The target is the pyocin immunity protein from Xanthomonas.

Target sequence: MNILDSLISMLGQEEQVVTNIFGEDFISGSGVSRDVGPLGDRVYYSLVNDGIELIFSDNRLAQITLHIKPGDDFRSYDGNLPAGLSNEMYFDEVVGLLGSPDVSGGGNDDPLLGCIYPWIKYENMCPKIHIEMGFKGGIERISLS

Starting binder: MPRPLSMREMYKEYVKRAVEYLEENPGDYEDVLEHLLANNPDEEWAYDIFYEAIEIYRRRKAQ

Predicted structure:
Amino acid sequence: MNILDSLISMLGQEEQVVTNIFGEDFISGSGVSRDVGPLGDRVYYSLVNDGIELIFSDNRLAQITLHIKPGDDFRSYDGNLPAGLSNEMYFDEVVGLLGSPDVSGGGNDDPLLGCIYPWIKYENMCPKIHIEMGFKGGIERISLS
Amino acid sequence: MPRPLSMREMYKEYVKRAVEYLEENPGDYEDVLEHLLANNPDEEWAYDIFYEAIEIYRRRKAQ
């Protein structure tokens, strides 16, 4: 079982359960940030060497983000991608694999949020899959929730 | 070409932009929520940004 399949199985689980299962070696090597907000705490685990960002909301694992393209902070995630995706796919190949997305957006300037990368979302899959496509057409990030 | 932000950094940036929008467009709460919901992968995350931005904006107006 790969680490991504294990993380997916933990969506909705409490932070303590997730950290107990993955153990101190995996989790202790991560950067942890605890942000207080009006609707509760958000906790971010930045697994920078793995290209994985874990987001806990209301003490539950709410989102797993896979950083496919490298950035200043995260190395590229190099494990198996969900749902048979591969990191070489462009939009047409993703749609060929997963079907038409339920929602799409971005690729434009938003009056509030500014320049947003093109993205597609599969809300009826389990987990739900959100894919940000770069302006050059490759996969930038995948978020599971 | 924009650099991909972490989700944590994107959250903070979106709160900042939402507050600035409300300062320029007082009372346009539905617009802020619509843009956040339309452009973010998780509804709870979008609502978190929304309410944090409103809290900051209202505190500034009350001063």
């Amino acid at each position: 079982m790969n680490i991504l399949d294990s993380l997916i199985s933990m969506l909705g689980q409490e932070e303590q359960v997730v950290t107990n299962i993955f153990g101190e070696d995996f989790i202790s090597g991560s950067g942890v940030s605890r942000d207080v907000g009006p609707l509760g705490d958000r906790v971010y685990y930045s697994l920078v060497n793995d290209g994985i960002e874990l987001i806990f909301s209301d003490n539950r694992l709410a989102q797993i983000t896979l950083h496919i393209k490298p950035g200043d902070d995260f190395r590229s995630y190099d494990g198996n991608l969900p749902a048979g995706l591969s990191n070489e796919m462009y939009f047409d190949e993703v749609v060929g694999l997963l079907g038409s997305p339920d929602v799409s957006g971005g690729g434009n300037d938003d009056p509030l949020l500014g320049c947003i990368y093109p993205w597609i979302k599969y809300e009826n899959m389990c987990p739900k899959i959100h894919i940000e496509m770069g302006f050059k057409g490759g996969i930038e990030r995948i978020s599971l929730s | 070409m924009p650099r991909p932000l972490s989700m944590r950094e994107m959250y903070k940036e979106y709160v900042k932009r939402a507050v600035e929008y409300l300062e320029e467009n007082p009372g346009d709460y539905e617009d802020v929520l619509e843009h956040l919901l339309a452009n973010n992968p998780d509804e709870e995350w979008a609502y978190d940004i929304f309410y944090e931005a409103i809290e900051i904006y209202r505190r500034r107006k009350a001063q």

Every structure and outcome here is a computed prediction, and no affinity has been measured.

## Step 1: Y21W, N39M, E44H

What is the verdict on Y21W, N39M and E44H? Highly detrimental, by prediction. The binder's Y21 originally touches the target's L112, and its N39 hydrogen-bonds to the target's D110. The variant cannot be placed reliably, so contacts offer no explanation.

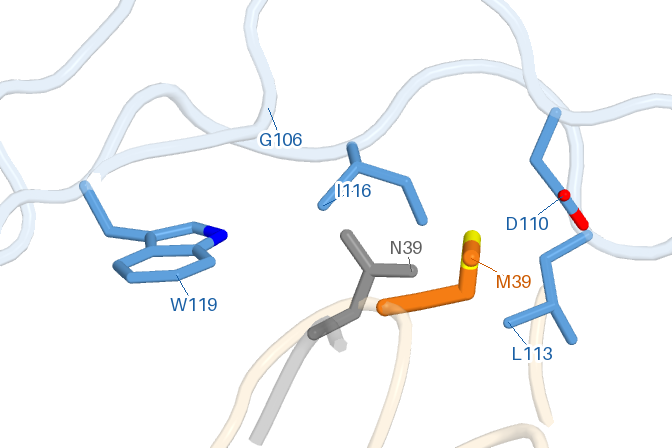
N39M near the target's D110, L113 and I116, with the old side chain gray, the new one orange and target residues blue. Only one of the repeated predictions is pictured each time, with dashes for its possible hydrogen bonds; some don't hold up in repeat predictions, and the text doesn't count them.

## Step 2: P2A, Y21R, H35Q

Which way does predicted affinity move with P2A, Y21R and H35Q? Downward. Alanine gives up proline's contact with the target's Y117, and glutamine loses histidine's hold on the target's D110 and P111. Arginine's new hydrogen bond to the P111 backbone apparently cannot compensate.

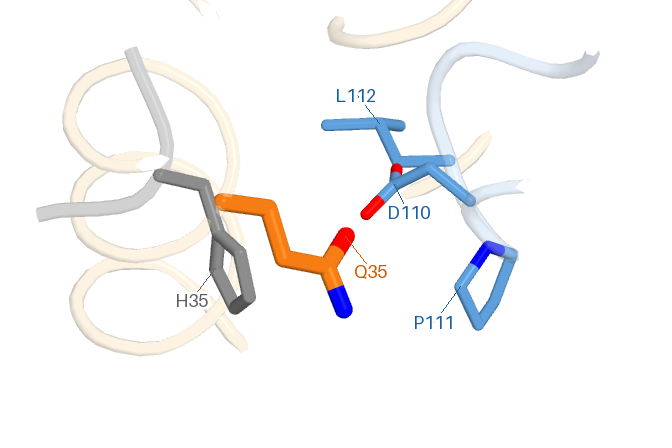
H35Q beside the target's D110, P111 and L112.

## Step 3: S6H, M7V, E52F

Are S6H, M7V and E52F deleterious to modelled binding? Yes. Histidine gains a hydrogen bond to the target's D73, while positions 7 and 52 keep their partners. Valine may fill methionine's space poorly, but the contacts leave the drop unexplained.

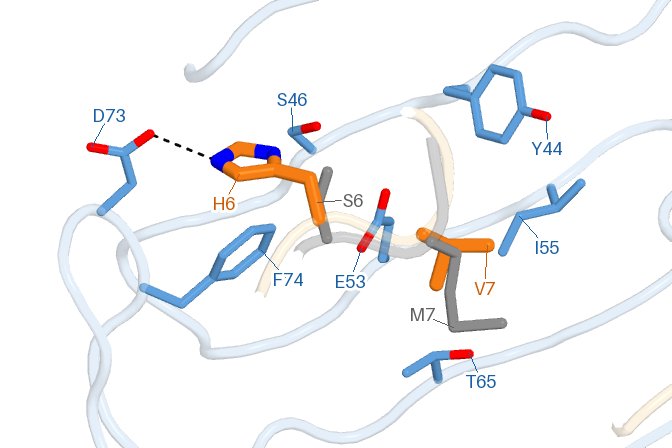
M7V and S6H near the target's E53, I55, T65, D73 and F74.

## Step 4: Y11F, N39V

True or false: Y11F and N39V boost predicted affinity? True, and both carry forward. Position 11 stays against the target's R42. At the end of helix 2, valine trades asparagine's bond to the target's D110 for contact with W119 and a backbone hydrogen bond to H130. A compact, nonpolar side chain plausibly suits the target's L113 and W119, though neither swap is tested alone.

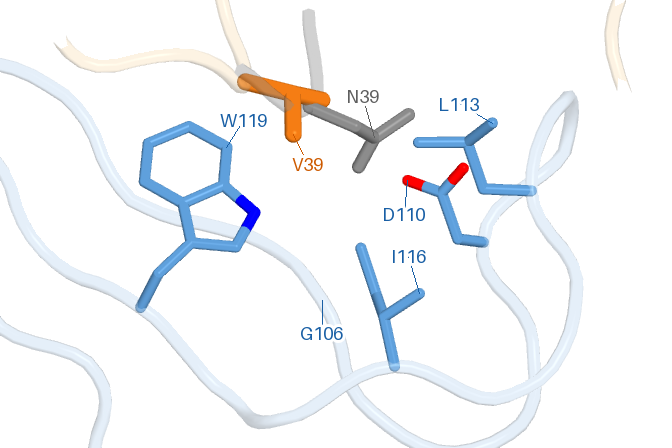
N39V among the target's D110, L113, I116 and W119.

## Step 5: R17A, P41L

With R17A and P41L, is binding expected to be better or worse than for the best design so far? Worse. Alanine scarcely reaches the target's L113, which arginine covered. The binder's loop residue P41 rested against the target's Q63, H130 and S143, with a backbone bond to S145; leucine finds no lasting partner.

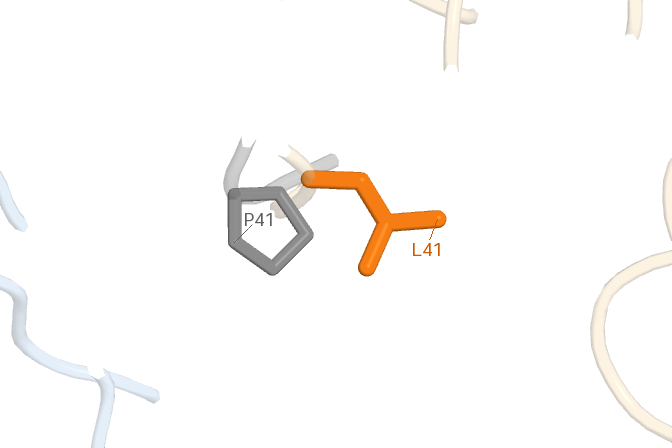
P41L, with the old binder overlaid on the new pose and no target residue near enough to draw.

## Step 6: P4N, M7N, Y14V

Does computed binding rise after P4N, M7N and Y14V? No, it falls. Both asparagines add hydrogen bonds, N7 to the target's E53, T65 and R141, while valine loses tyrosine's contact with the target's I116. Burying polar groups costs them their water, so extra bonds need not pay.

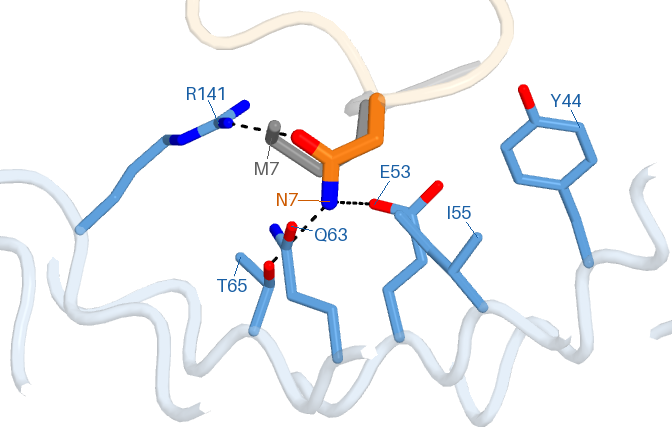
M7N facing the target's E53, I55, T65 and R141.

## Step 7: R3E, Y14M, N40L

How do R3E, Y14M and N40L fare? The prediction is detrimental. Reversing the charge at position 3 breaks a salt bridge to the target's D72, a likely cost, and methionine misses the target's I116. Position 40 keeps its backbone bond to the target's K121.

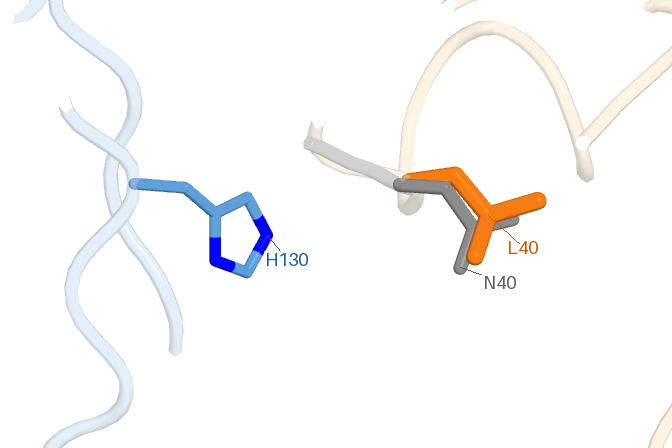
N40L near the target's H130.

## Step 8: P4K, R17K, W45M

Where do P4K, R17K and W45M take predicted affinity? Upward, giving a new best design so far. Proline touched the target's G71; lysine reaches Y117, bonds to the K69 backbone and forms a salt bridge with E140. The binder's K17 retains the target's L113, while M45 gives up tryptophan's contacts with the target's Y44 and I55. The added charge pair is a plausible, unproven source of the gain.

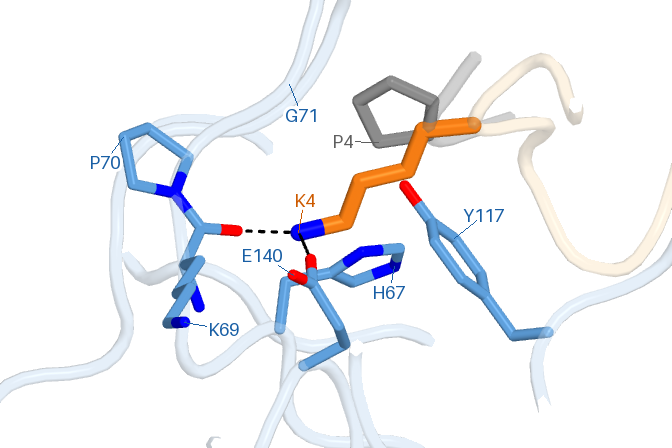
P4K beside the target's K69, G71, Y117 and E140.

## Step 9: K17R, P41R, E44H

Do K17R, P41R and E44H harm modelled binding? Yes, severely. Position 17 keeps its partner. Arginine at 41 pairs with the target's E132, but approaches the like-charged R141 and abandons Q63, S143 and S145. Histidine loses glutamate's hydrogen bond to the target's S57. One new salt bridge seems a poor exchange.

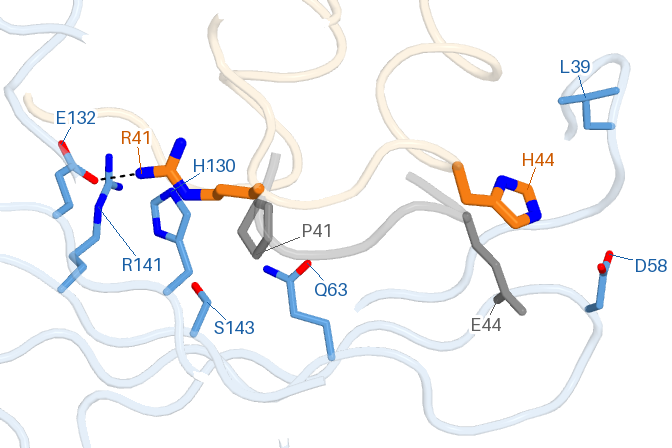
P41R and E44H near the target's D58, H130, E132 and R141.

## Step 10: F11Y, N40L, D48A

True or false: F11Y, N40L and D48A raise expected affinity? True, and all three are kept. Positions 11 and 40 hold their contacts, while alanine in helix 3 surrenders aspartate's contacts with the target's R42 and S57. Nearby, the binder's Y51 regains the target's P38, but the contacts give no clear cause. N40L also appeared in step 7, so a group's outcome says little about any one member.

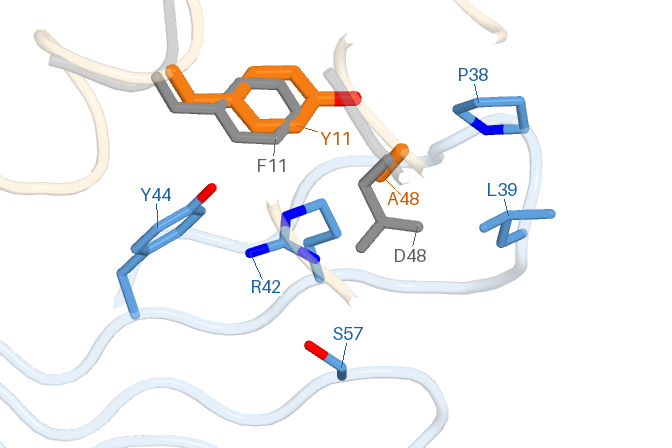
D48A and F11Y around the target's P38, L39, R42 and S57.

## Step 11: R3N, A18F, A48F

Would R3N, A18F and A48F bind better or worse than the best design so far? Worse, in the model. Phenylalanine at 18 reaches the target's L112, and at 48 spreads across the target's L39, R42, S57 and D58. Yet the salt bridge from position 3 to the target's D72 disappears again, and may matter more than the added bulk.

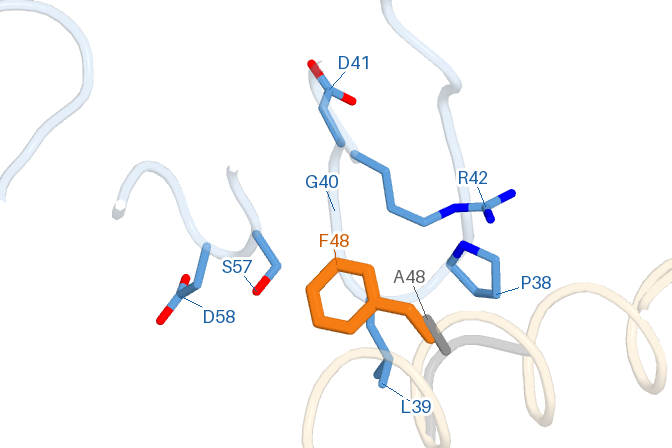
A48F against the target's L39, R42, S57 and D58.

## Step 12: L5I, Y14F, P41F

Is there a predicted rise after L5I, Y14F and P41F? No, a steep fall. The two conservative swaps keep their contacts. Phenylalanine at 41 shifts toward the target's W119 and E132, leaving Q63, S143 and S145, which suggests that the loop needs proline's shape.

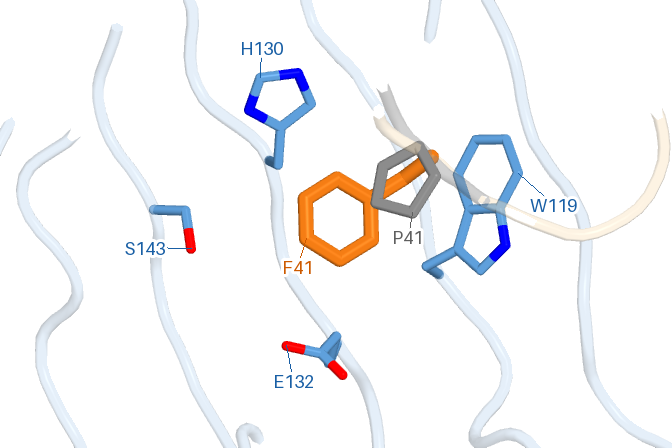
P41F near the target's W119, H130, E132 and S143, with the old binder overlaid on the new pose.

## Step 13: K17W, H35I, A38Y

And the verdict on K17W, H35I and A38Y? Strongly detrimental, as computed. Tryptophan moves from the target's L113 to L112, isoleucine loses histidine's contact with the target's P111, and tyrosine adds the target's V103. The binder's Y21 also leaves L112, so the larger rings may disturb the fit around this target loop.

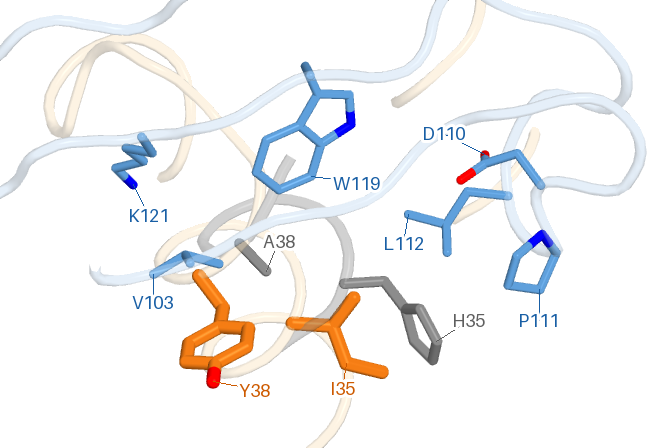
A38Y and H35I near the target's V103, P111, L112 and K121.

## Step 14: K4H, V39F, P41H

In which direction do K4H, V39F and P41H push predicted affinity? Sharply downward. H4 touches several target residues but lacks lysine's salt bridge to E140. F39 loses valine's backbone bond to the target's H130, and H41 loses proline's to S145. Any of these losses could contribute.

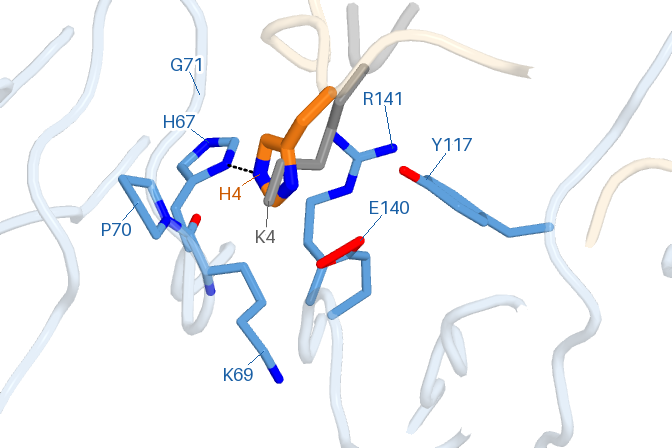
K4H among the target's H67, K69, P70, G71 and E140.

## Step 15: K17R, V32A, V39N

Are K17R, V32A and V39N deleterious? Yes, heavily so in the prediction. Arginine adds a bond to the target's L113 backbone, while alanine pulls back from L112. Asparagine recovers its bond to the target's D110 but forfeits the backbone bond to H130. Together with step 4, this points toward valine at 39.

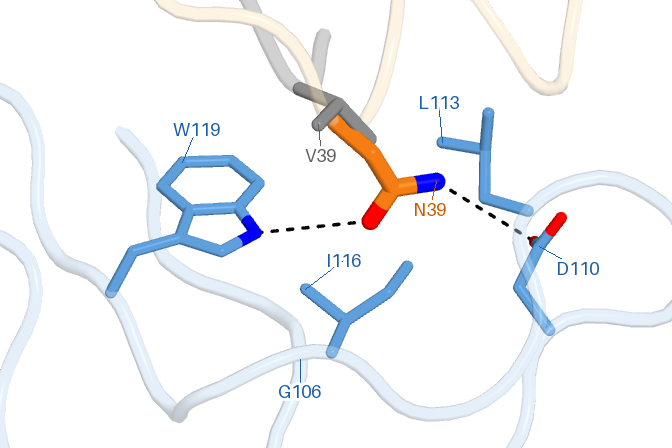
V39N beside the target's D110, L113, I116 and W119.

## Step 16: R8L, Y11W, E55V

True or false: R8L, Y11W and E55V improve modelled affinity? False; it drops a long way. Leucine keeps the target's S33 and Y44 but cannot replace arginine's salt bridge to D35. Tryptophan leaves the target's R42 for D35 and Y44, and the binder's position 55 stays peripheral. The unpaired D35 is a reasonable suspect.

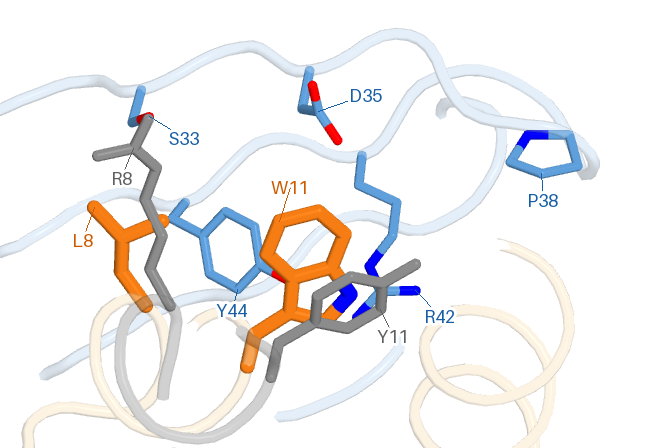
R8L and Y11W near the target's S33, D35, R42 and Y44.

## Step 17: P2V, P41Y, Y47L

Is predicted binding better or worse with P2V, P41Y and Y47L? Worse than the best design so far. Valine loses proline's whole patch on the target: C115, I116, Y117 and F135. Y41 hydrogen-bonds to the target's Q63 but leaves S143 and S145. Position 47 hardly participates, so the lost prolines are the likelier cause.

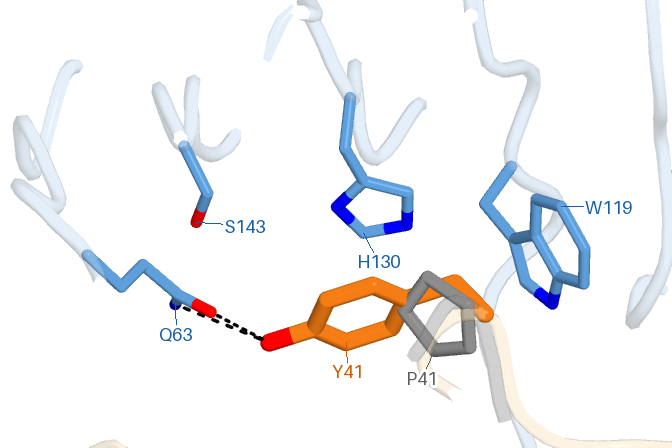
P41Y near the target's Q63, W119, H130 and S143, with the old binder overlaid on the new pose.

## What does this target want?

The best design overall comes from step 10 and carries P4K, R17K, N39V, N40L, W45M and D48A. It is predicted to bind far better than the start, with a confidently modelled interface.

Final binder: MPRKLSMREMYKEYVKKAVEYLEENPGDYEDVLEHLLAVLPDEEMAYAIFYEAIEIYRRRKAQ

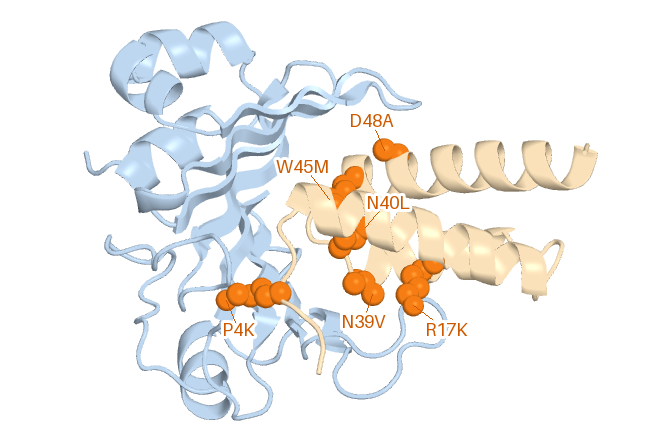
The final complex, with the target pale blue, the binder pale orange and changed side chains as orange spheres.

The predictions favor positive charges at binder positions 3, 4 and 8, facing the target's D72, E140 and D35. They favor proline at 2 against the target's Y117 and F135, and methionine at 7 over its I55 and T65. The target's L112 and L113 appear to want nonpolar cover, supplied by the binder's Y14, Y21, V32, H35, L36 and the stem of K17.

Compact V39 and P41 are favored where the binder's backbone bonds to the target's K121, H130 and S145. Every variant replacing P41 fares worse, though always alongside other swaps. The predictions argue against bulk at these two positions, and against giving up the three salt bridges or nonpolar packing merely to add contacts.